The target is a putative platelet-activating factor acetylhydrolase IB gamma subunit from Collimonas.

Target sequence: MFLFASTAHSAGHYPYYDDRVREFEADKKSYDVVMVGDSITEGGHWSELFPEVRIANRGIGGDSVTGVIDRLPSIRSTGAKYVFLMIGVNDILGGDHTAPQIAADYQNLITALADTGAKVTVQSTLYMSVPNQDAKNKEIEILNQAISRFCRENNINYVDLNSVLSRNQRLRSDVTSDHIHLNDDGYLLWKRKIRPLIDSFNQ

Starting binder: MKRKTASKLVKIKKDGKTYEFFLLVERREIEPDGKIYEVLHAQVFPEDGVEIDEEIKEILLKELKKLAKELLSS

Predicted starting complex, target first:
């Protein structure tokens, strides 16, 4: 059992992060698709959701944009030609950086992933429904607008997960039991949203 | 069940002002390398502009421990 606590994670590593990267580097299997992100990605049982696809989980609870940048080798080692990225909520929660500052690092991350020759799909940072976090959800909106524009201008796939998982800039109550993380219904909606794109990779 | 959570809104009154904190503990299964592991993740979400001093931190830690205990016993 892994145990850790966070109120916010800024750039830098923590013991759980290092343990997870070590586990990723030890994984010698090859994959078609890799899911990259934080605790919301980490909690997805992607091989069960997409049993026809070799799909790797490279989510780390508490992770940030720069944390993903720092572990790019562990993502590349999957051999996956298709990358699905969702990150940024922990950067916003950290409060040390504005949405435009986070977006700049995020754009660098997207570019670094695409430069490997992988097909990158960026997924919108999910809103929360945590009480008293409307200002953080506004920062998420600003981040998503900047990243969506960047993806459009650079011909990078972009999927707006909030279109199915959120309402009125808040995570839907029926897709979460804790205002942040998805329940099984939330992951099924996420699967349904990206499945046409994953199916298209088989040509 | 692959995921369980416990959460609580905590109100702390200090110097005549009430501060709100959302506390969350999540227990989830992960499968990083084909093996199943359990992760226990505790988080605190203060309202905007609130600093957590040592007195508030002690109160919140006590509440987080209670919440984690409830989650592990379910």

All structures and binding outcomes described here are computed predictions, and none has been measured.

## Round 1: Positions 22, 26 and 41

Together, the binder mutations Phe22Tyr, Glu26His and His41Val are predicted to weaken binding. Tyr22 adds a hydrogen bond to the backbone of target Asp178, and His26 removes a negative charge near that aspartate. Val41, however, loses the histidine's hydrogen bond to target Ser6 and most of its contact with Phe4 and Ala5, while binder Lys2 loses its salt bridge to target Glu48. These losses may outweigh the gains. The starting binder remains the parent sequence.

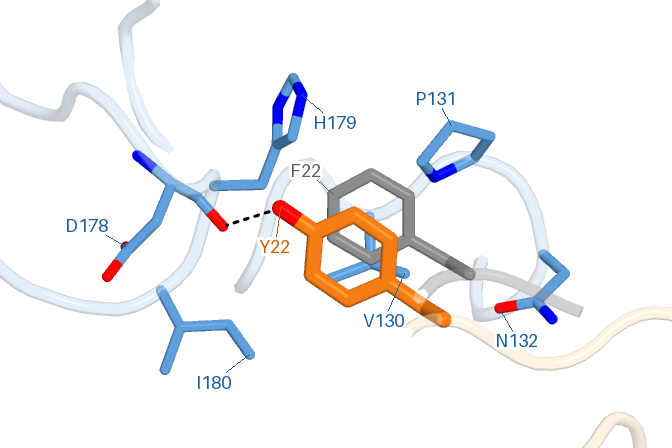
Phe22Tyr beside target Val130, Pro131, Asp178 and His179, with the old side chain gray, the new one orange and target residues blue. The close-ups each come from a single predicted structure, whose polar contacts are dashed; some don't hold up in repeat predictions, and the text doesn't count them.

## Round 2: Positions 3 and 28

With Arg3Phe and Arg28Tyr, predicted affinity increases. On the binder's second strand, Tyr28 trades a salt bridge with target Glu42 for broader contact with Tyr16, Ser39, Glu42 and Gly61. Binder Phe3 gives up the arginine's hydrogen bonds but stays against target His181. Ring packing may suit this surface better than flexible charged groups, though neither mutation is tested alone. Both enter the parent sequence.

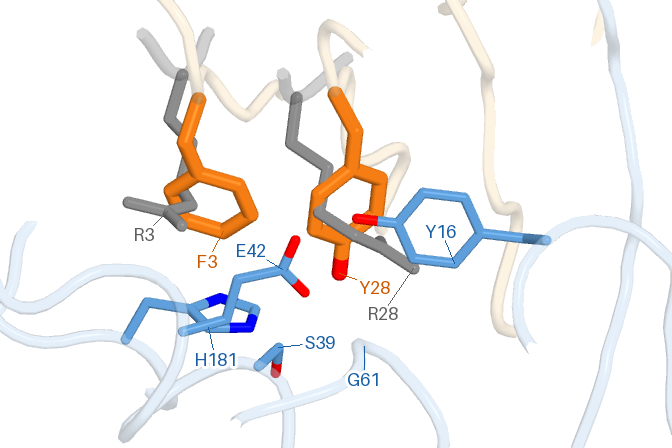
Arg28Tyr and Arg3Phe with target Tyr16, Ser39, Glu42, Gly61 and His181, the old binder overlaid on the new pose.

## Round 3: Position 46

Pro46Lys is predicted to be neutral. This binder loop residue hydrogen-bonds to target Gln133 through its backbone both before and after, which may explain why the side chain matters little. The parent sequence keeps proline.

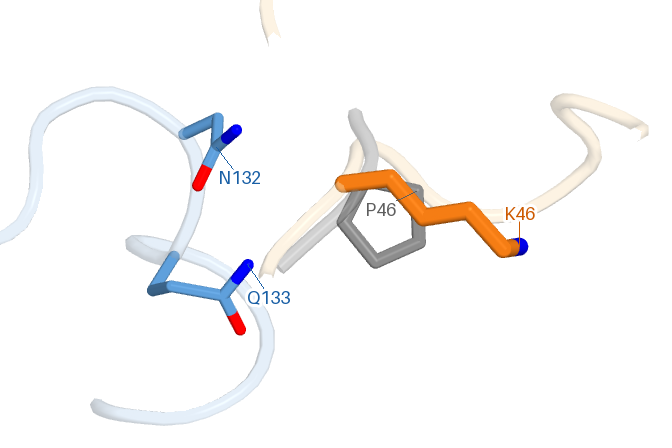
Pro46Lys near target Asn132 and Gln133.

## Round 4: Positions 20 and 28

The variant with Glu20Val and Tyr28Phe is predicted to bind far worse. Binder residue 20 only grazes target Asn132 in either form, and Phe28 meets the same target residues as tyrosine, so the contacts do not explain the drop. The lost hydroxyl, the lost carboxylate or both could matter. Neither mutation is kept.

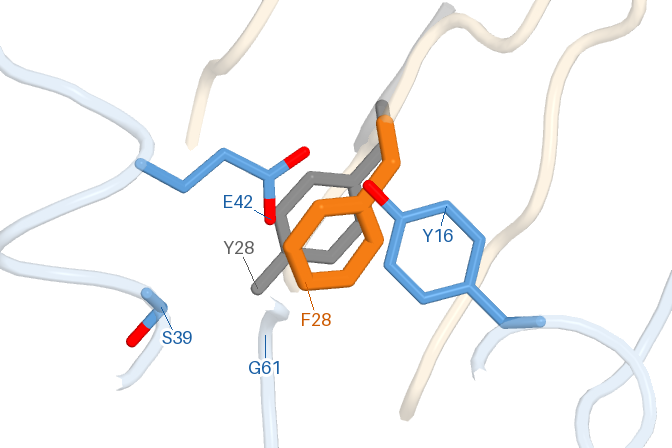
Tyr28Phe among target Tyr16, Ser39, Glu42 and Gly61.

## Round 5: Positions 38 and 40

Glu38Ala with Leu40Phe is predicted to be deleterious. In the parent sequence, these third-strand residues form backbone hydrogen bonds with target Phe2 and Phe4, as neighboring strands do in a sheet. Those bonds disappear, although Phe40 still rests against target Leu3. Looser pairing with the target's N-terminus may contribute, and the variant is set aside.

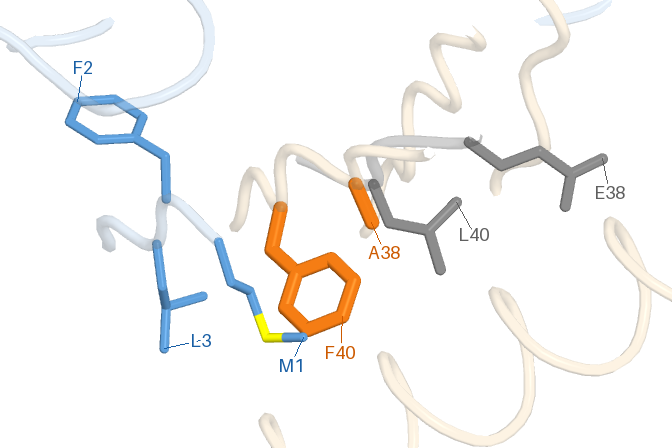
Leu40Phe and Glu38Ala beside target Met1, Phe2 and Leu3, the old binder overlaid on the new pose.

## Round 6: Positions 20, 45 and 47

Glu20Ile, Phe45Lys and Glu47Phe are predicted to weaken binding greatly. The variant cannot be placed reliably on the target, so its contacts are unknown. In the parent sequence, Phe45 lies among target Leu93, Val130, Gln133 and Ile180. A charge in that largely hydrophobic patch is a plausible cause, though the other mutations, both near target Asn132, may contribute. None is retained.

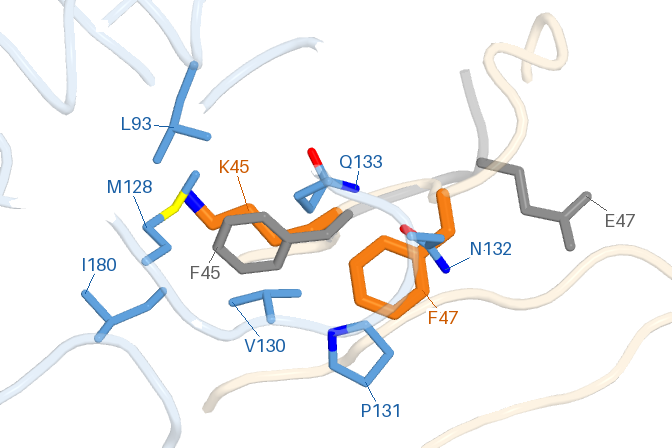
Phe45Lys and Glu47Phe overlaid on the earlier pose, near target Leu93, Val130, Asn132 and Ile180.

## Round 7: Position 40

With Leu40Met alone, predicted affinity decreases. Methionine preserves the backbone bonds to target Phe2 and Phe4 and the contact with Leu3, so nothing local accounts for the result. Farther away, binder Glu26 loses target His181 and binder Tyr28 loses target Ser39, suggesting an indirect effect. Leucine stays.

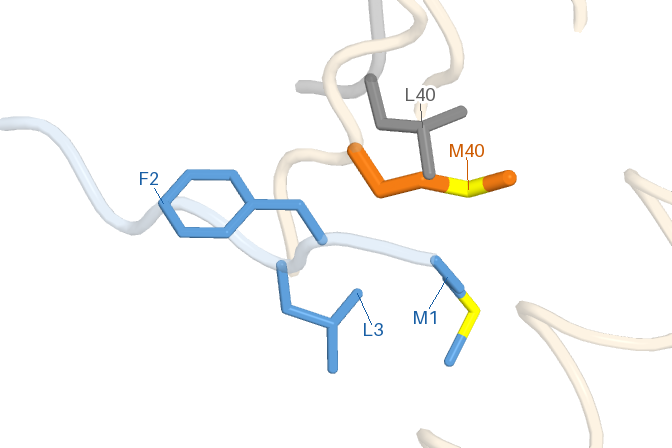
Leu40Met next to target Met1, Phe2 and Leu3.

## Round 8: Positions 31, 38 and 46

The combination of Glu31Lys, Glu38Ala and Pro46Lys is predicted to strengthen binding. The backbone hydrogen bond of binder residue 31 moves from target Glu23 to Asp19, Ala38 loses its pairing with target Phe2, and Lys46 keeps the bond to target Gln133. These contacts show no obvious gain. Each mutation makes the binder more positive, which might help near target Asp19 and Glu23, though Pro46Lys alone is neutral. All three join the parent sequence.

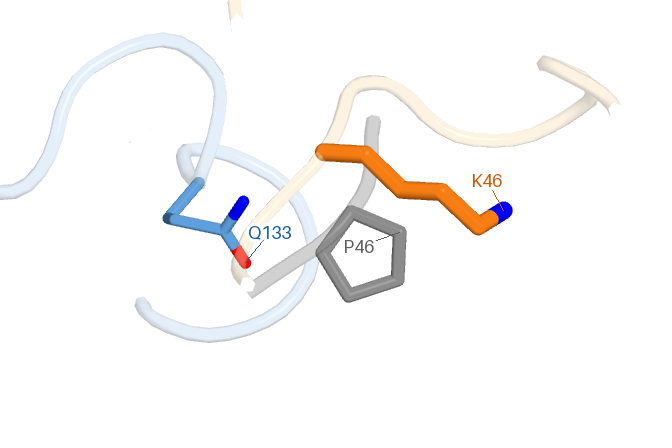
Pro46Lys beside target Gln133.

## Round 9: Positions 28, 41 and 47

Carrying Tyr28Arg, His41Glu and Glu47Asp, the design is predicted to bind worse. Arg28 still meets target Tyr16 and Gly61, and Asp47 adds a hydrogen bond to target Asn132. Glu41 loses the histidine's bonds to target Ser6 and only brushes Tyr14. That is the clearest loss, but removing the ring at binder position 28 may also cost something. The parent sequence is unchanged.

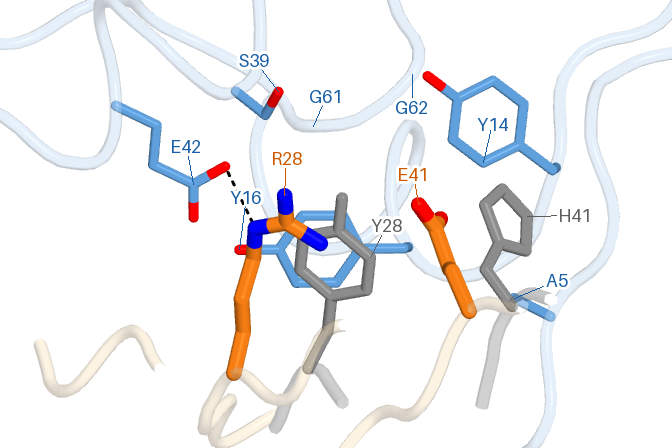
Tyr28Arg and His41Glu with target Tyr14, Tyr16, Glu42 and Gly61.

## Round 10: Positions 28 and 45

With Tyr28Arg and Phe45Ile, predicted affinity decreases sharply. Arg28 gains a hydrogen bond to the backbone of target Gly61, but Ile45 loses target Leu93 and Ile180 and only skims the loop from Val130 to Gln133. The binder shifts, and its Phe22 separates from target Pro131 and Asp178. A shorter, branched side chain probably cannot fill the space of Phe45. Both mutations are dropped.

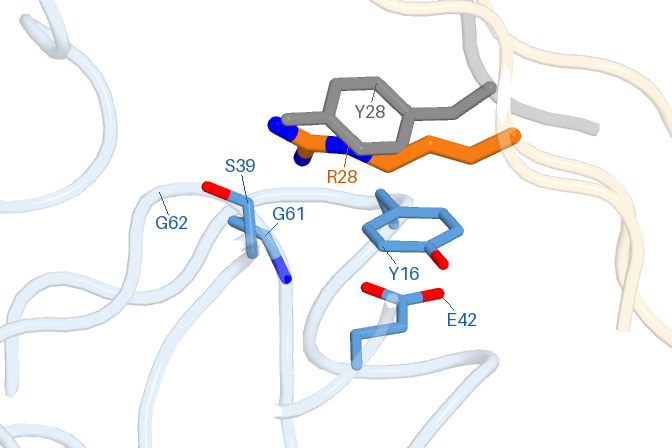
Tyr28Arg among target Tyr16, Ser39, Glu42 and Gly61.

## Round 11: Position 45

Phe45Met by itself is predicted to be strongly deleterious. Methionine leaves the target patch of Leu93, Val130, Gln133 and Ile180 for Pro131 and Asn132. Again the binder moves, its Phe22 loses contacts, and its Glu20 no longer hydrogen-bonds to target Asn132. This isolated change suggests that hydrophobicity is not enough, and that the broad, rigid ring anchors the pose. Phe45 stays.

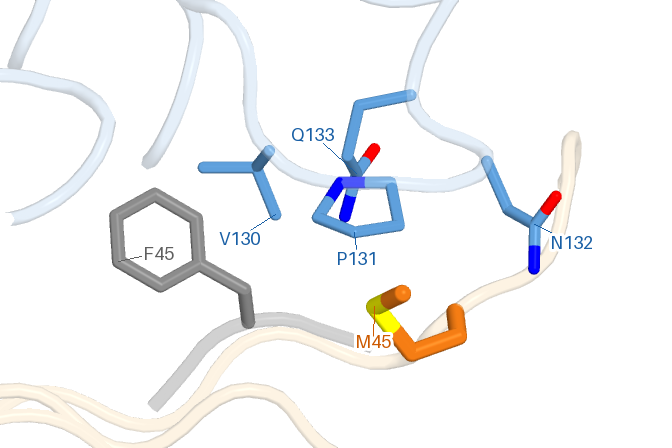
Phe45Met beside target Val130 through Gln133, the old binder overlaid on the new pose.

## Round 12: Position 41

His41Arg is predicted to be beneficial. This third-strand residue exchanges its hydrogen bonds with target Ser6 for one with Asn90. Binder Phe3 also gains contact with target Gly43, and binder Tyr28 regains target Ser39 and Glu42. Arginine's long reach and hydrogen-bond donors may secure a partner beyond the target's N-terminal loop and seat the binder better. Arg41 becomes part of the parent sequence.

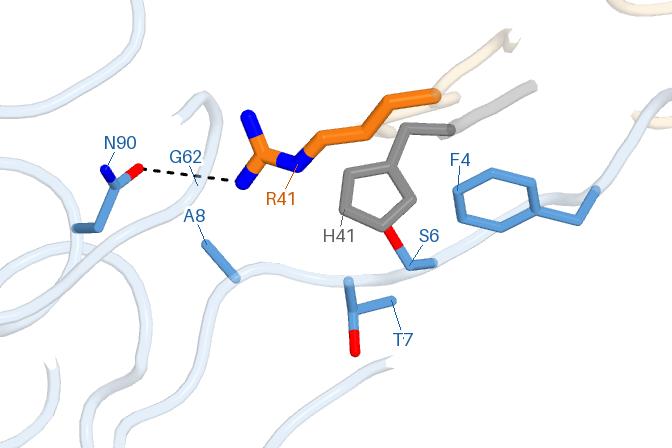
His41Arg with target Phe4, Ser6 and Asn90.

## Round 13: Positions 1, 28 and 43

With Met1Ala, Tyr28Phe and Gln43Lys, the design is predicted to bind much worse. No dependable bound arrangement emerges. In the parent sequence, Met1 lies against target Arg20, and Gln43 has only marginal contact with target Ala8 and Leu93. Tyr28Phe also accompanies the large drop in round 4, which points to the hydroxyl without isolating it. The variant is discarded.

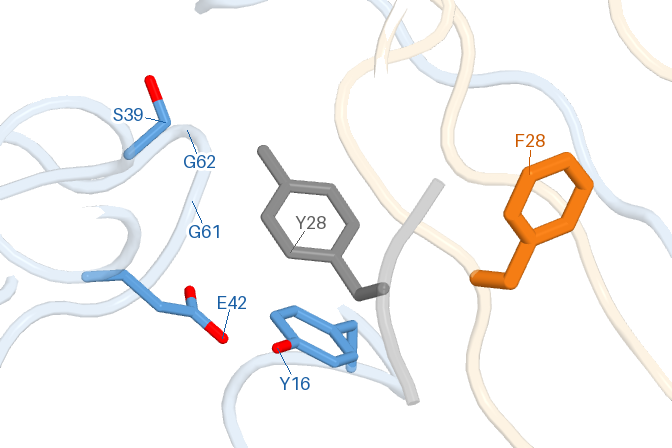
Tyr28Phe overlaid on the earlier pose, among target Tyr16, Ser39, Glu42 and Gly61.

## Round 14: Positions 24 and 26

Leu24Phe and Glu26Val, both on the second strand, are predicted to weaken binding. Phe24 extends its contact from target Asp178 to Ile180 and His181, but Val26 loses the hydrogen bond to target His181 and finds no lasting partner. The binder shifts, perhaps because of the added bulk or the missing polar bond. The parent sequence stands.

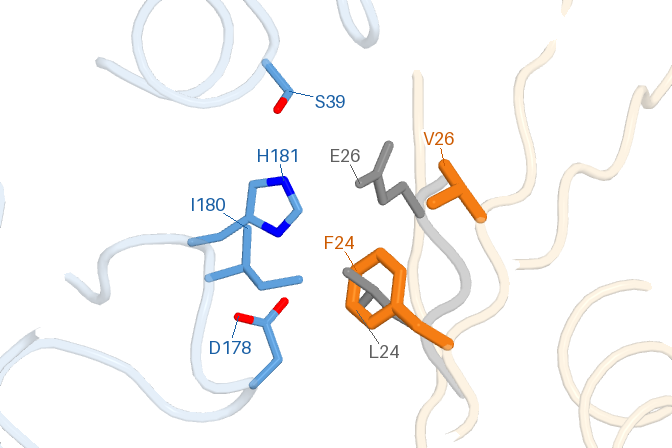
Leu24Phe and Glu26Val near target Asp178, Ile180 and His181.

## Round 15: Positions 28 and 38

After Tyr28Lys and Ala38Met, predicted affinity decreases steeply. Lys28 retains target Tyr16 but loses Ser39, Glu42 and Gly61, while Met38 makes no consistent contact. A slender lysine probably cannot cover the surface that the tyrosine ring does, even with an acidic target residue nearby. Neither mutation is carried forward.

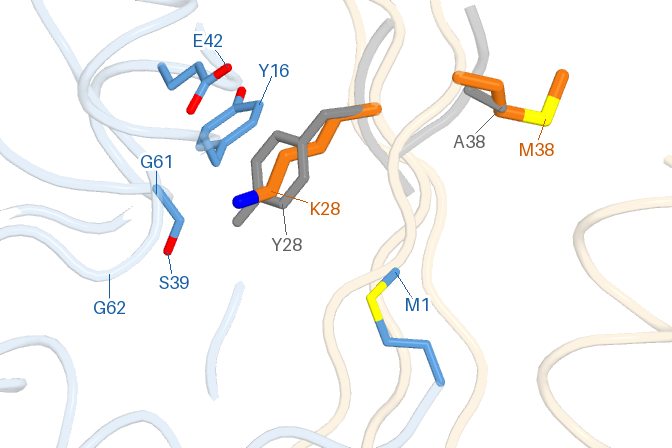
Tyr28Lys and Ala38Met with target Met1, Tyr16, Ser39, Glu42 and Gly61.

## Round 16: Positions 7 and 40

Ser7His with Leu40Phe leaves predicted affinity about the same. His7, on the first strand, settles against target Asp178 as binder Phe22 loses that contact, and Phe40 switches from target Leu3 to Phe2. These exchanges may simply balance. The parent sequence is retained.

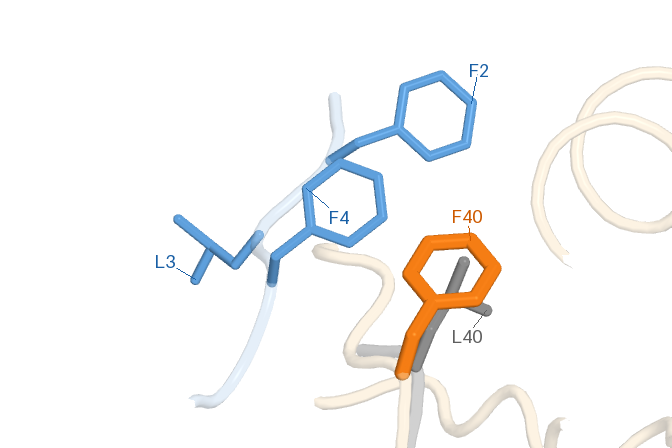
Leu40Phe beside target Phe2, Leu3 and Phe4.

## Round 17: Positions 46 and 72

Lys46Tyr and Leu72Phe together are predicted to be neutral. Tyr46 holds the same backbone bond to target Gln133 as lysine and proline do, and Phe72, on the binder's helix, touches target Met1 just as leucine does. The rings find no new partners and are not adopted.

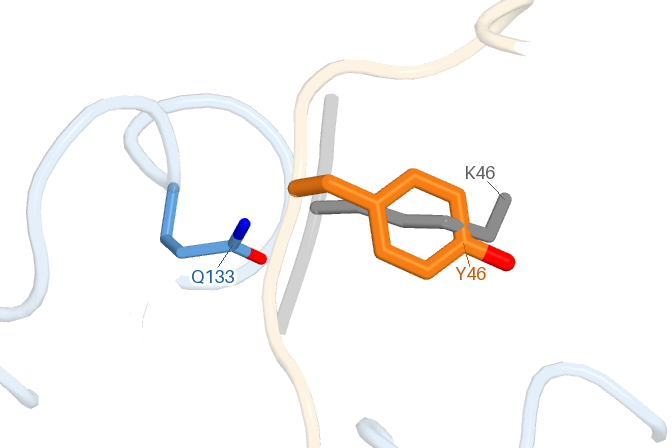
Lys46Tyr next to target Gln133.

## Round 18: Positions 22, 40 and 42

Phe22Glu, Leu40Arg and Ala42Ile are predicted to weaken binding severely. Glu22 loses target Asp178 and His179 and puts a charge against nonpolar Val130 and Pro131. Arg40 loses the close contact with target Leu3, as Ile42 does with target Ala5. Packing suffers in separate regions, and any of the mutations could be responsible. None is kept.

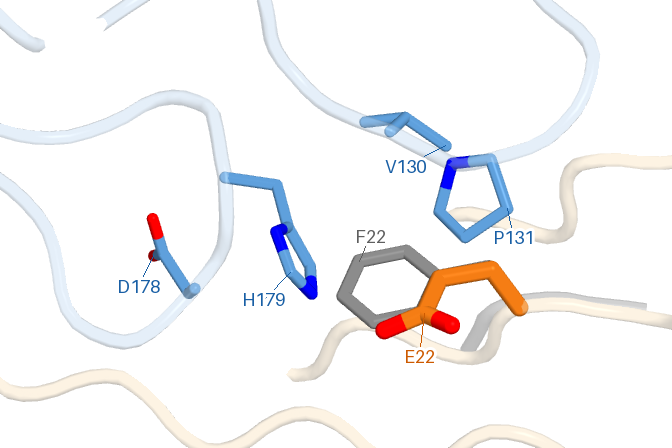
Phe22Glu among target Val130, Pro131, Asp178 and His179.

## The resulting design and the target's preferences

The best design is the parent sequence from round 12, carrying Arg3Phe, Arg28Tyr, Glu31Lys, Glu38Ala, His41Arg and Pro46Lys. It is predicted to bind far better than the starting binder, and its interface is modelled with confidence.

Final binder: MKFKTASKLVKIKKDGKTYEFFLLVERYEIKPDGKIYAVLRAQVFKEDGVEIDEEIKEILLKELKKLAKELLSS

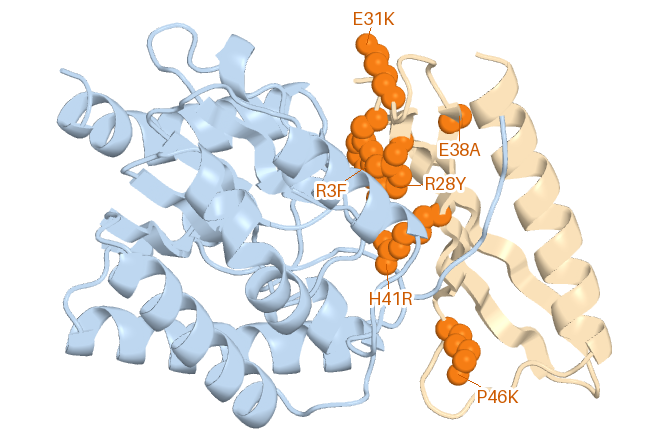
The whole final complex, with the target pale blue, the binder pale orange and side chains that differ from the start as orange spheres.

The predictions favor aromatic anchors at binder positions 45 and 28: phenylalanine against target Leu93, Val130 and Ile180, and tyrosine across target Tyr16, Ser39, Glu42 and Gly61. They also favor arginine at 41, reaching target Asn90. Single mutations support Phe45 and Arg41, whereas the case for Tyr28 is consistent but rests on combinations.

Along the target's N-terminus, leucine at binder position 40 is preferred to methionine. More tentatively, the predictions favor binder Phe22 against target Val130 and His179, a small Ala42 against target Ala5, Phe3 and a hydrogen-bonding Glu26 by target His181, and Lys31 near target Asp19 and Glu23. Binder position 46 interacts through its backbone and tolerates varied side chains.

The changes to avoid are replacing the ring at 45, even with another hydrophobic side chain, and probably removing the ring or hydroxyl at 28, placing valine or glutamate at 41, or introducing charges at 22 and 40.